User: The target is a diguanylate cyclase phosphodiesterase domain-containing protein from Liquorilactobacillus: MYRFFAQSQVNTRTRSLIGYEMLIREGNDQGWQLPQSFAAIPLAEQISLIKRAGSELALKVESISFNLNQKQFMNDQMAEALCQAQQQIYPITLVVELTEDQTAGTISQQALKRRAMTYLHYGMELSIDDVSTGENTYEKIKFLLPIASEIKVPLQNFRQEHREAEIPGQLIFWRQKARKQNLRLIVEGIESPIDEELLDELALPLRQGYYYGKPHLFKLPNREI

The starting binder is a nanobody: QLQLQESGPGLVKPSETLSLTCTVSGGSVGSYKFRWGWIRQPPGKGLEWIGDILADVNTRYNPSLENRVTISVDTSKNQFSLKLSSVTAADTAVYYCARFPMRSRRNLLGAVRGQGTLVTVSS

The two are predicted to dock like this:
């Protein structure tokens, strides 16, 4: 059984909710947990969850985001189904958060750009997740910045990689890139007032993290309560 | 700072094609971050969204005009254009070029407009 959990994305300057990151969870008698295999999740079920979320959130938020790795991003059936779902949930914008996986580097940059253009054609947006961490170095992802609408800077990933000292410099670097390329810059992994003070000083108002809310089960009115 | 400048004939004969160009400075018409398009205001009436284009990716038109409207981009000159065919006196209006948010849906909120140019359709 698959359901969305939702984590709010906030604008701290306007004190408003800008959207949700939708996170698939697998449920059983013991509760909800990460899917054992994201590849095993039926396409039709994923699309049904997206369509229901878009219908429920109509006129409440501008966007919902959904994570794809590069293999899913390039899959023709997934792309067709997502583009059709985008048309159905309009004016909610479906944002694809492109994540890294083990197949990174086997797909050409030209192929990734061409698929991104297809998504844009149908009114979707591209977000580049986990910048400067793991395999998502600036050099590897910079070719997508002209097409992307959003980048996400993951404070938690810098901590896990023991790179906390880099955080202020990395935020300044990506702030400059976001301004030049007209990108939304969302900072993730905000867990403390110290994080919040740094982001306030840097004028970075778009935020996501446990400080603003943990992922929670996205409840559908006809099914729950 | 973004600037938008409309240019083209102020007088067009009935049944002919109205043709306008917008020259952009402080932004790029080839960017995938904004939509570029046209609004008009007939005398004594409200603003009407005509259409917009996202670089070379897609074009959207007002359904009431879509059979007569073409919007195109020239990235080498950083310009975009409007062609409205088979004009009548009802097409007399002030025409504005504009930059729209990428998520705009026939909604004029967030649009940045030029100064506008009057186009009169008359014999």
């Amino acid at each position: 059984m698959y359901r969305f959990f939702a984590q709010s994305q906030v604008n701290t300057r306007t004190r408003s909710l800008i959207g949700y990151e939708m996170l698939i969870r697998e449920g059983n008698d013991q509760g909800w947990q990460l899917p054992q295999s994201f590849a095993a999740i039926p396409l039709a079920e994923q699309i049904s969850l997206i369509k229901r979320a878009g219908s429920e959130l109509a006129l409440k938020v501008e966007s919902i985001s959904f994570n794809l790795n590069q293999k899913q991003f390039m899959n023709d059936q997934m792309a067709e189904a997502l583009c059709q779902a985008q048309q159905q949930i309009y004016p909610i914008t479906l944002v694809v958060e492109l994540t890294e996986d083990q197949t990174a580097g086997t797909i050409s940059q030209q192929a990734l750009k061409r698929r991104a253009m297809t998504y844009l054609h149908y009114g979707m947006e591209l977000s580049i997740d986990d910048v400067s961490t793991g395999e998502n170095t600036y050099e590897k992802i910079k070719f997508l910045l002209p097409i992307a609408s959003e980048i996400k800077v993951p404070l938690q990933n810098f901590r896990q990689e023991h790179r906390e000292a880099e955080i202020p410099g990395q935020l300044i670097f990506w702030r400059q890139k976001a301004r030049k390329q007209n990108l939304r810059l969302i900072v993730e992994g905000i867990e403390s007032p110290i994080d919040e003070e740094l982001l306030d000083e840097l004028a970075l108002p778009l935020r996501q993290g446990y400080y603003y809310g943990k992922p929670h089960l996205f409840k559908l009115p006809n099914r729950e309560i | 700072q973004l600037q938008l400048q409309e240019s083209g004939p102020g007088l067009v004969k009935p049944s002919e094609t109205l043709s306008l160009t917008c020259t952009v400075s402080g932004g790029s018409v080839g960017s995938y971050k904004f939509r570029w398009g046209w609004i008009r205001q007939p005398p004594g009436k409200g603003l009407e969204w005509i259409g917009d284009i996202l670089a070379d990716v897609n074009t959207r038109y007002n359904p009431s005009l879509e059979n007569r409207v073409t919007i195109s981009v020239d990235t080498s000159k950083n310009q975009f254009s409007l062609k409205l065919s088979s004009v009548t006196a009802a097409d007399t209006a002030v025409y504005y070029c504009a930059r729209f948010p990428m998520r705009s849906r026939r909604n004029l909120l967030g649009a940045v407009r030029g100064q506008g140019t009057l186009v009169t359709v008359s014999s």

How does it sit?

Reply: All structures and outcomes here are computed, with no experiment behind them. Numbering is sequential along each chain, not by an antibody scheme.

In CDR1, Y32 lies against target M117, L120 and I147, K33 hydrogen-bonds to the target backbone, and F34 rests on target N182. In CDR2, V57 and N58 hydrogen-bond with target H121. In CDR3, M102 meets target E125, R103 forms salt bridges with target E62 and E125, and R105 leans on target Y90 and P91.

User: Tell me what K33Y in the binder does to affinity.

Reply: It sharply lowers predicted affinity. K33 hydrogen-bonds to the backbone of target L145, A148 and Q181 while lying against P146 and N182. The mutant has no reliable pose. Probably a rigid ring with one hydroxyl cannot replace an ammonium group reaching among backbone carbonyls.

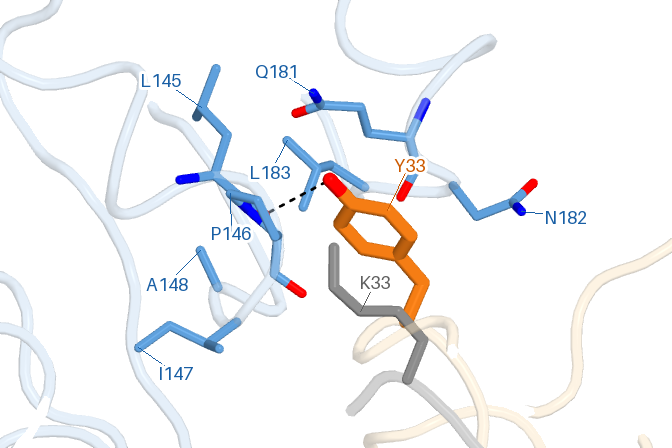
K33Y is shown with the old side chain gray, the new one orange, and target residues including L145, A148 and Q181 blue. The close-ups each come from a single predicted structure, whose polar contacts are dashed; the text counts only contacts that most of the models share.

User: Does K33I+V57T+R105L do anything to binding at all?

Reply: Yes, it greatly weakens predicted binding, leaving no dependable placement. Isoleucine cannot donate lysine's side-chain hydrogen bonds, but the residues touching target M117, Y90 and P91 change too, so the blame cannot be apportioned.

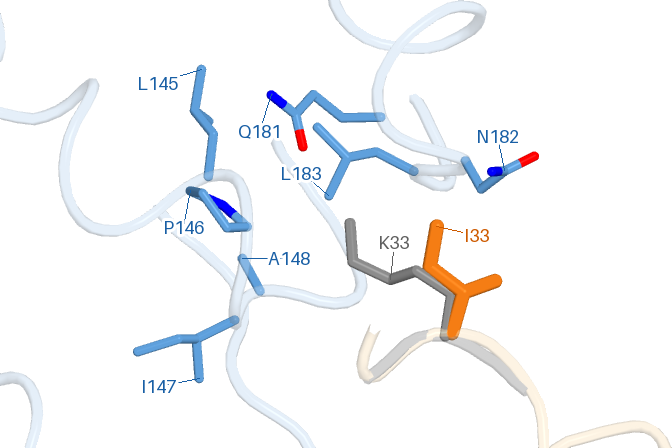
K33I is overlaid on the earlier pose beside target L145, A148 and Q181.

User: Following K33P, how does the binder compare with the parent sequence?

Reply: It is predicted to bind far worse, with no settled pose. Proline lacks lysine's reach and charge, and may also distort CDR1.

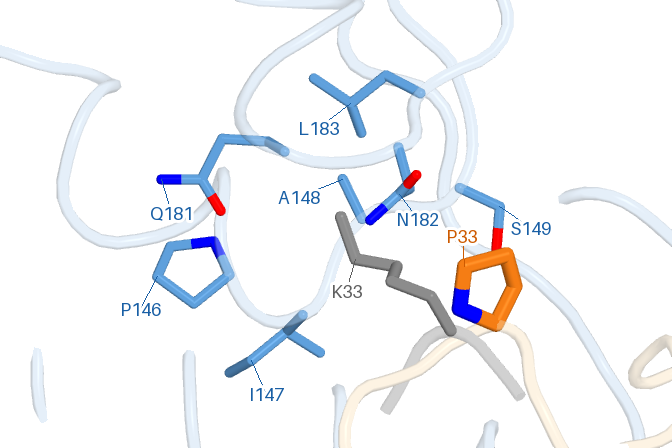
K33P is overlaid on the earlier pose near target P146, A148 and N182.

User: Tell me what K33N does to affinity.

Reply: Predicted affinity falls steeply, and the pose is uncertain. Asparagine can donate hydrogen bonds, but it is neutral and probably too short to reach the backbone that lysine engages.

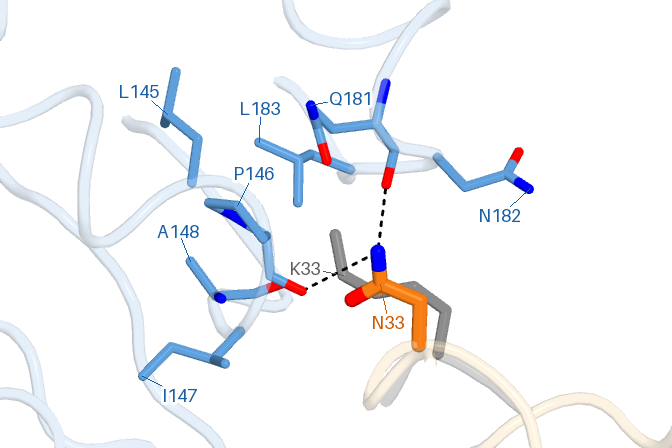
K33N is shown with target L145, A148 and Q181.

User: Does K33Q+R60Y+R105L do anything to binding?

Reply: Yes, modelled binding is much weaker, with no trustworthy pose. Glutamine is longer than asparagine but still uncharged. R60 grazes target Y90 and R105 rests on Y90 and P91, so replacing those arginines may also contribute.

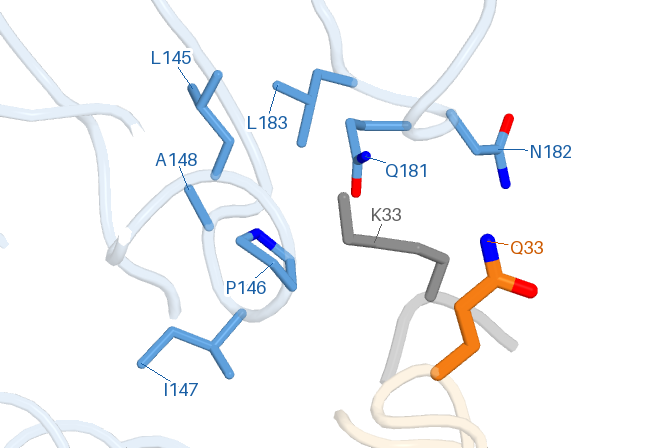
K33Q is shown beside target L145, A148 and Q181.

User: Following Y32P+F34Y+D56G, how does the binder compare with the parent sequence?

Reply: It is expected to bind far worse and cannot be placed reliably, so the starting design remains the parent sequence. Proline removes the ring covering target M117, L120 and I147, plausibly a costly loss of hydrophobic surface. F34Y adds a hydroxyl to the ring by target N182, and D56 has no lasting contact. None is tested alone.

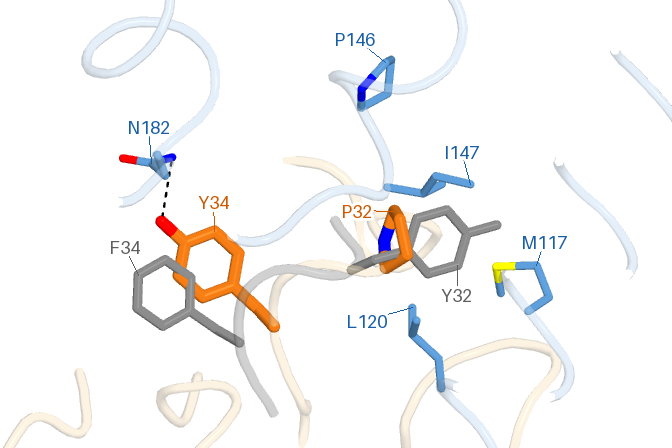
Y32P and F34Y are shown with target M117, L120, I147 and N182.

User: Tell me what S31T+V57I+R106F does to affinity.

Reply: It raises predicted affinity, and this mutant becomes the parent sequence. V57 touches target M117, whereas the larger I57 meets L120, keeping the backbone hydrogen bond to H121. Binder R60 settles against target Y90, while R103 loses its salt bridge to target E62. Positions 31 and 106 make no persistent contact in either model. A better hydrophobic fit at 57 is plausible, though not isolated.

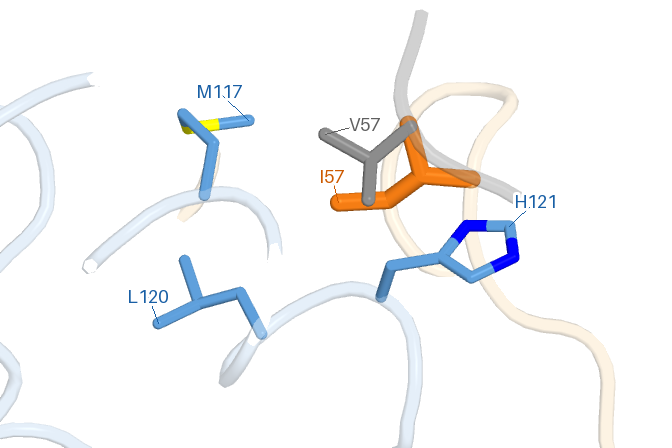
V57I is shown with target M117, L120 and H121.

User: Does M102L do anything to binding at all?

Reply: Yes, it strengthens predicted binding and is carried forward. In the parent sequence, M102 only brushes target E125 and S149, while L102 sits against E125. The branched, less flexible leucine may fit better along the carbon portion of that glutamate.

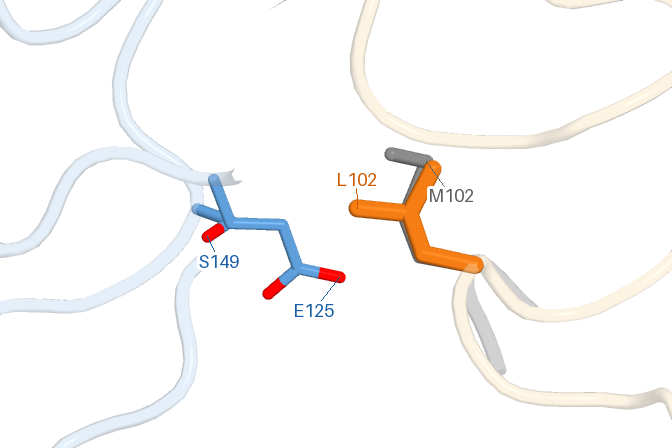
M102L is shown with target E125 and S149.

User: Following D56N+R103W+L109E, how does the binder compare with the parent sequence?

Reply: It is predicted to bind far worse. R103 touches target E62, hydrogen-bonds to S63 and forms a salt bridge with E125, despite the nearby positive R184. W103 just lies against target R184. The binder shifts, with R105 pairing with target E125 and F106 meeting target V61 and E62. Positions 56 and 109 stay out of steady contact, so losing arginine's polar bonds is the likeliest cause.

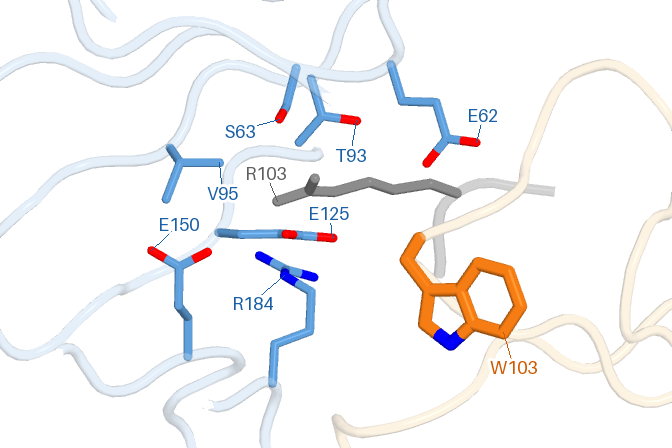
R103W is shown with target E62, S63, E125 and R184.

User: Tell me what N58S+F106L+N107D does to affinity.

Reply: It lowers predicted affinity. N58 hydrogen-bonds to the backbone of target H121, a residue the shorter serine hardly reaches. F106, which in the current parent sequence's model rests on target L59 and P91, gives way to a leucine without stable contact. Position 107 has none either way. R60 also leaves target Y90, and R103 trades target E62 for T93. The lost hydrogen bond may matter, but its effect is not separated from the rest.

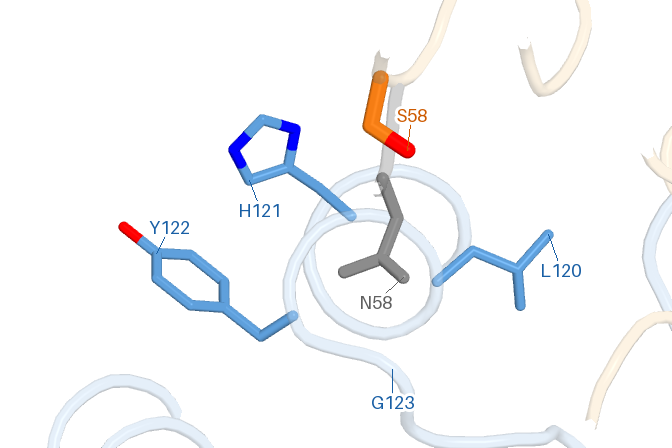
N58S is shown with target H121, Y122 and G123.

User: Does F34S+I57M+R103Y do anything to binding?

Reply: Yes, it severely weakens computed binding, and no clear pose emerges. Serine removes the ring against target N182, methionine reshapes the side chain on target L120 and H121, and tyrosine cannot form a salt bridge with target E125. Any of these could contribute.

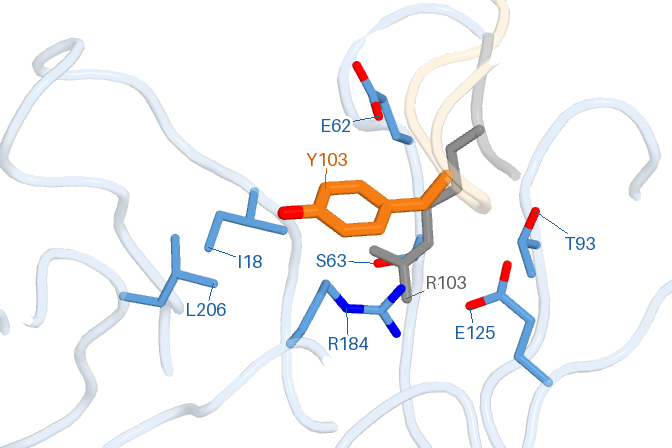
R103Y is shown with target E62, S63, E125 and R184.

User: Following Y32M+L54E+R60I, how does the binder compare with the parent sequence?

Reply: Its predicted binding is far worse and its placement unresolved. It gives up the ring on target M117 and L120 and the arginine on target Y90. L54E also puts a charge where leucine skims target L120, probably a poor match for that nonpolar patch.

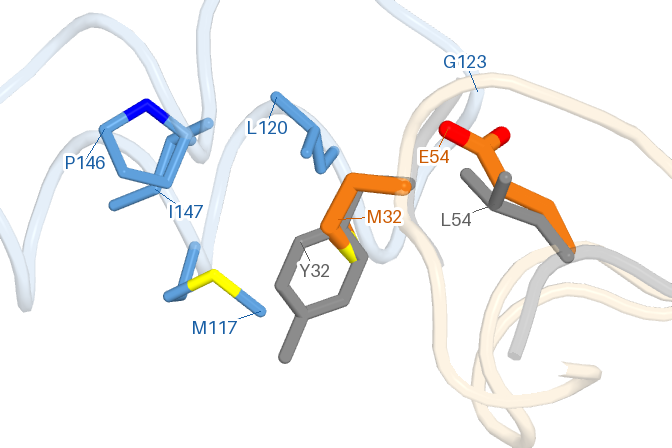
Y32M and L54E are overlaid on the earlier pose near target M117, L120 and I147.

User: Tell me what N58S+R60N+L102R does to affinity.

Reply: It lowers predicted affinity greatly. The hydrogen bond from 58 to target H121 and the contact from 60 to target Y90 disappear. R102 bonds to the backbone of target M124 instead of resting on E125. R103 regains its salt bridge to target E62 and touches T93, but loses its bond to S63. The new contacts apparently cannot offset the losses.

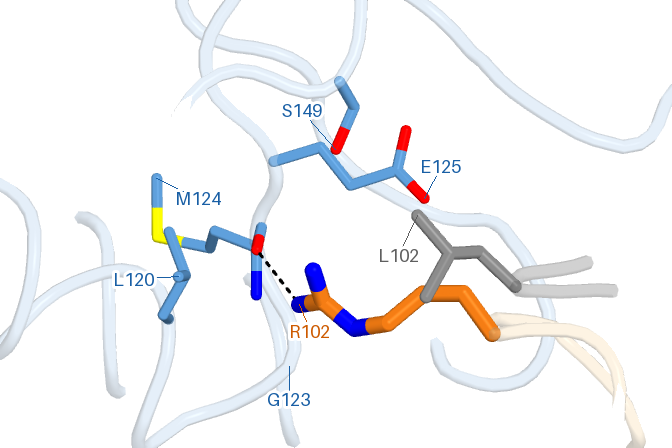
L102R is shown with target M124, E125 and S149.

User: Does L54E+R60K+R105Q do anything to binding?

Reply: Yes, expected binding is far weaker, without a credible pose. In the parent sequence, R105 lies on target P91 and hydrogen-bonds to its backbone, while R60 meets target Y90. Shorter side chains may miss these contacts, and glutamate near target L120 is again a suspect.

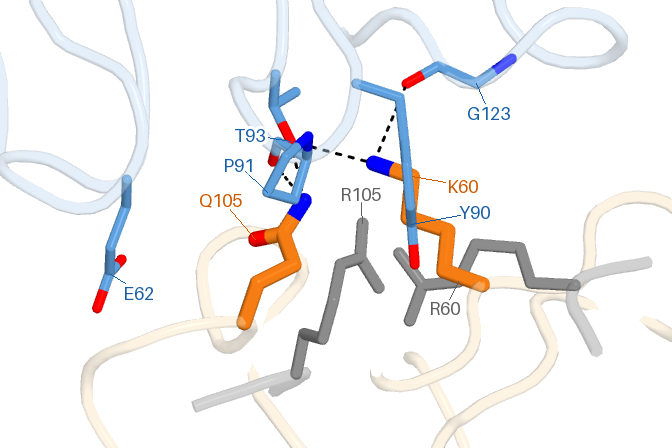
R105Q and R60K are shown with target Y90 and P91.

User: Following S104G+F106L+L109G, how does the binder compare with the parent sequence?

Reply: It is predicted to bind better, and the replacements are kept. S104 has no steady contact, whereas the backbone of G104 hydrogen-bonds to target E62, perhaps because glycine lets the loop bend more freely. F106L gives up contact with target L59 and P91, so that contact seems dispensable here. Position 109 stays unengaged, and contacts do not reveal its contribution.

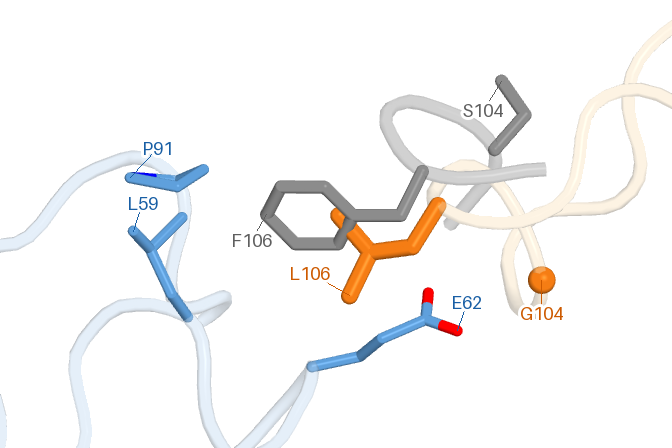
F106L and S104G are shown with target L59, E62 and P91.

User: Which design comes out best overall?

Reply: The one carrying S31T+V57I+M102L+S104G+R106L+L109G, which has a confidently modelled interface and is predicted to bind far better than the start: QLQLQESGPGLVKPSETLSLTCTVSGGSVGTYKFRWGWIRQPPGKGLEWIGDILADINTRYNPSLENRVTISVDTSKNQFSLKLSSVTAADTAVYYCARFPLRGRLNLGGAVRGQGTLVTVSS

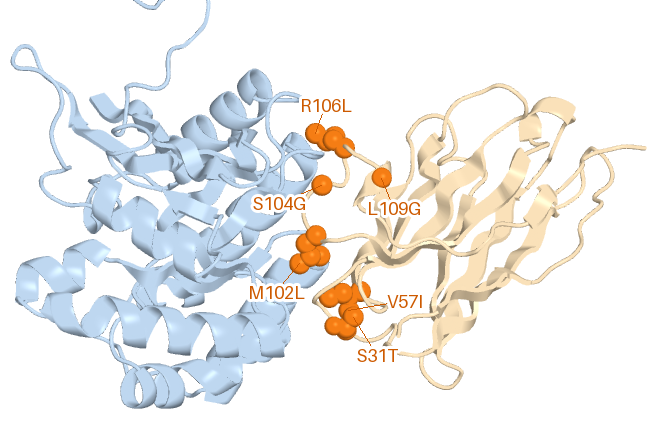
The final complex is shown with the target pale blue, the binder pale orange, and side chains that differ from the start as orange spheres.

User: What does this target want from a binder?

Reply: The predictions most clearly favor lysine at 33, reaching the backbone of target L145, A148 and Q181. They also favor leucine at 102 against target E125. Single replacements support both.

From combined replacements, and so less certainly, they favor aromatic Y32 and aliphatic I57 on the target's hydrophobic patch around L120, F34 on target N182, and N58 bonding to the backbone of target H121. They lean toward arginine at 60 on target Y90, arginine at 103 engaging target S63 and E125, and glycine at 104 beside target E62.

They argue against replacing K33 and, more tentatively, against aromatics at 103, arginine at 102, serine at 58, glutamate at 54, and leucine or glutamine at 105.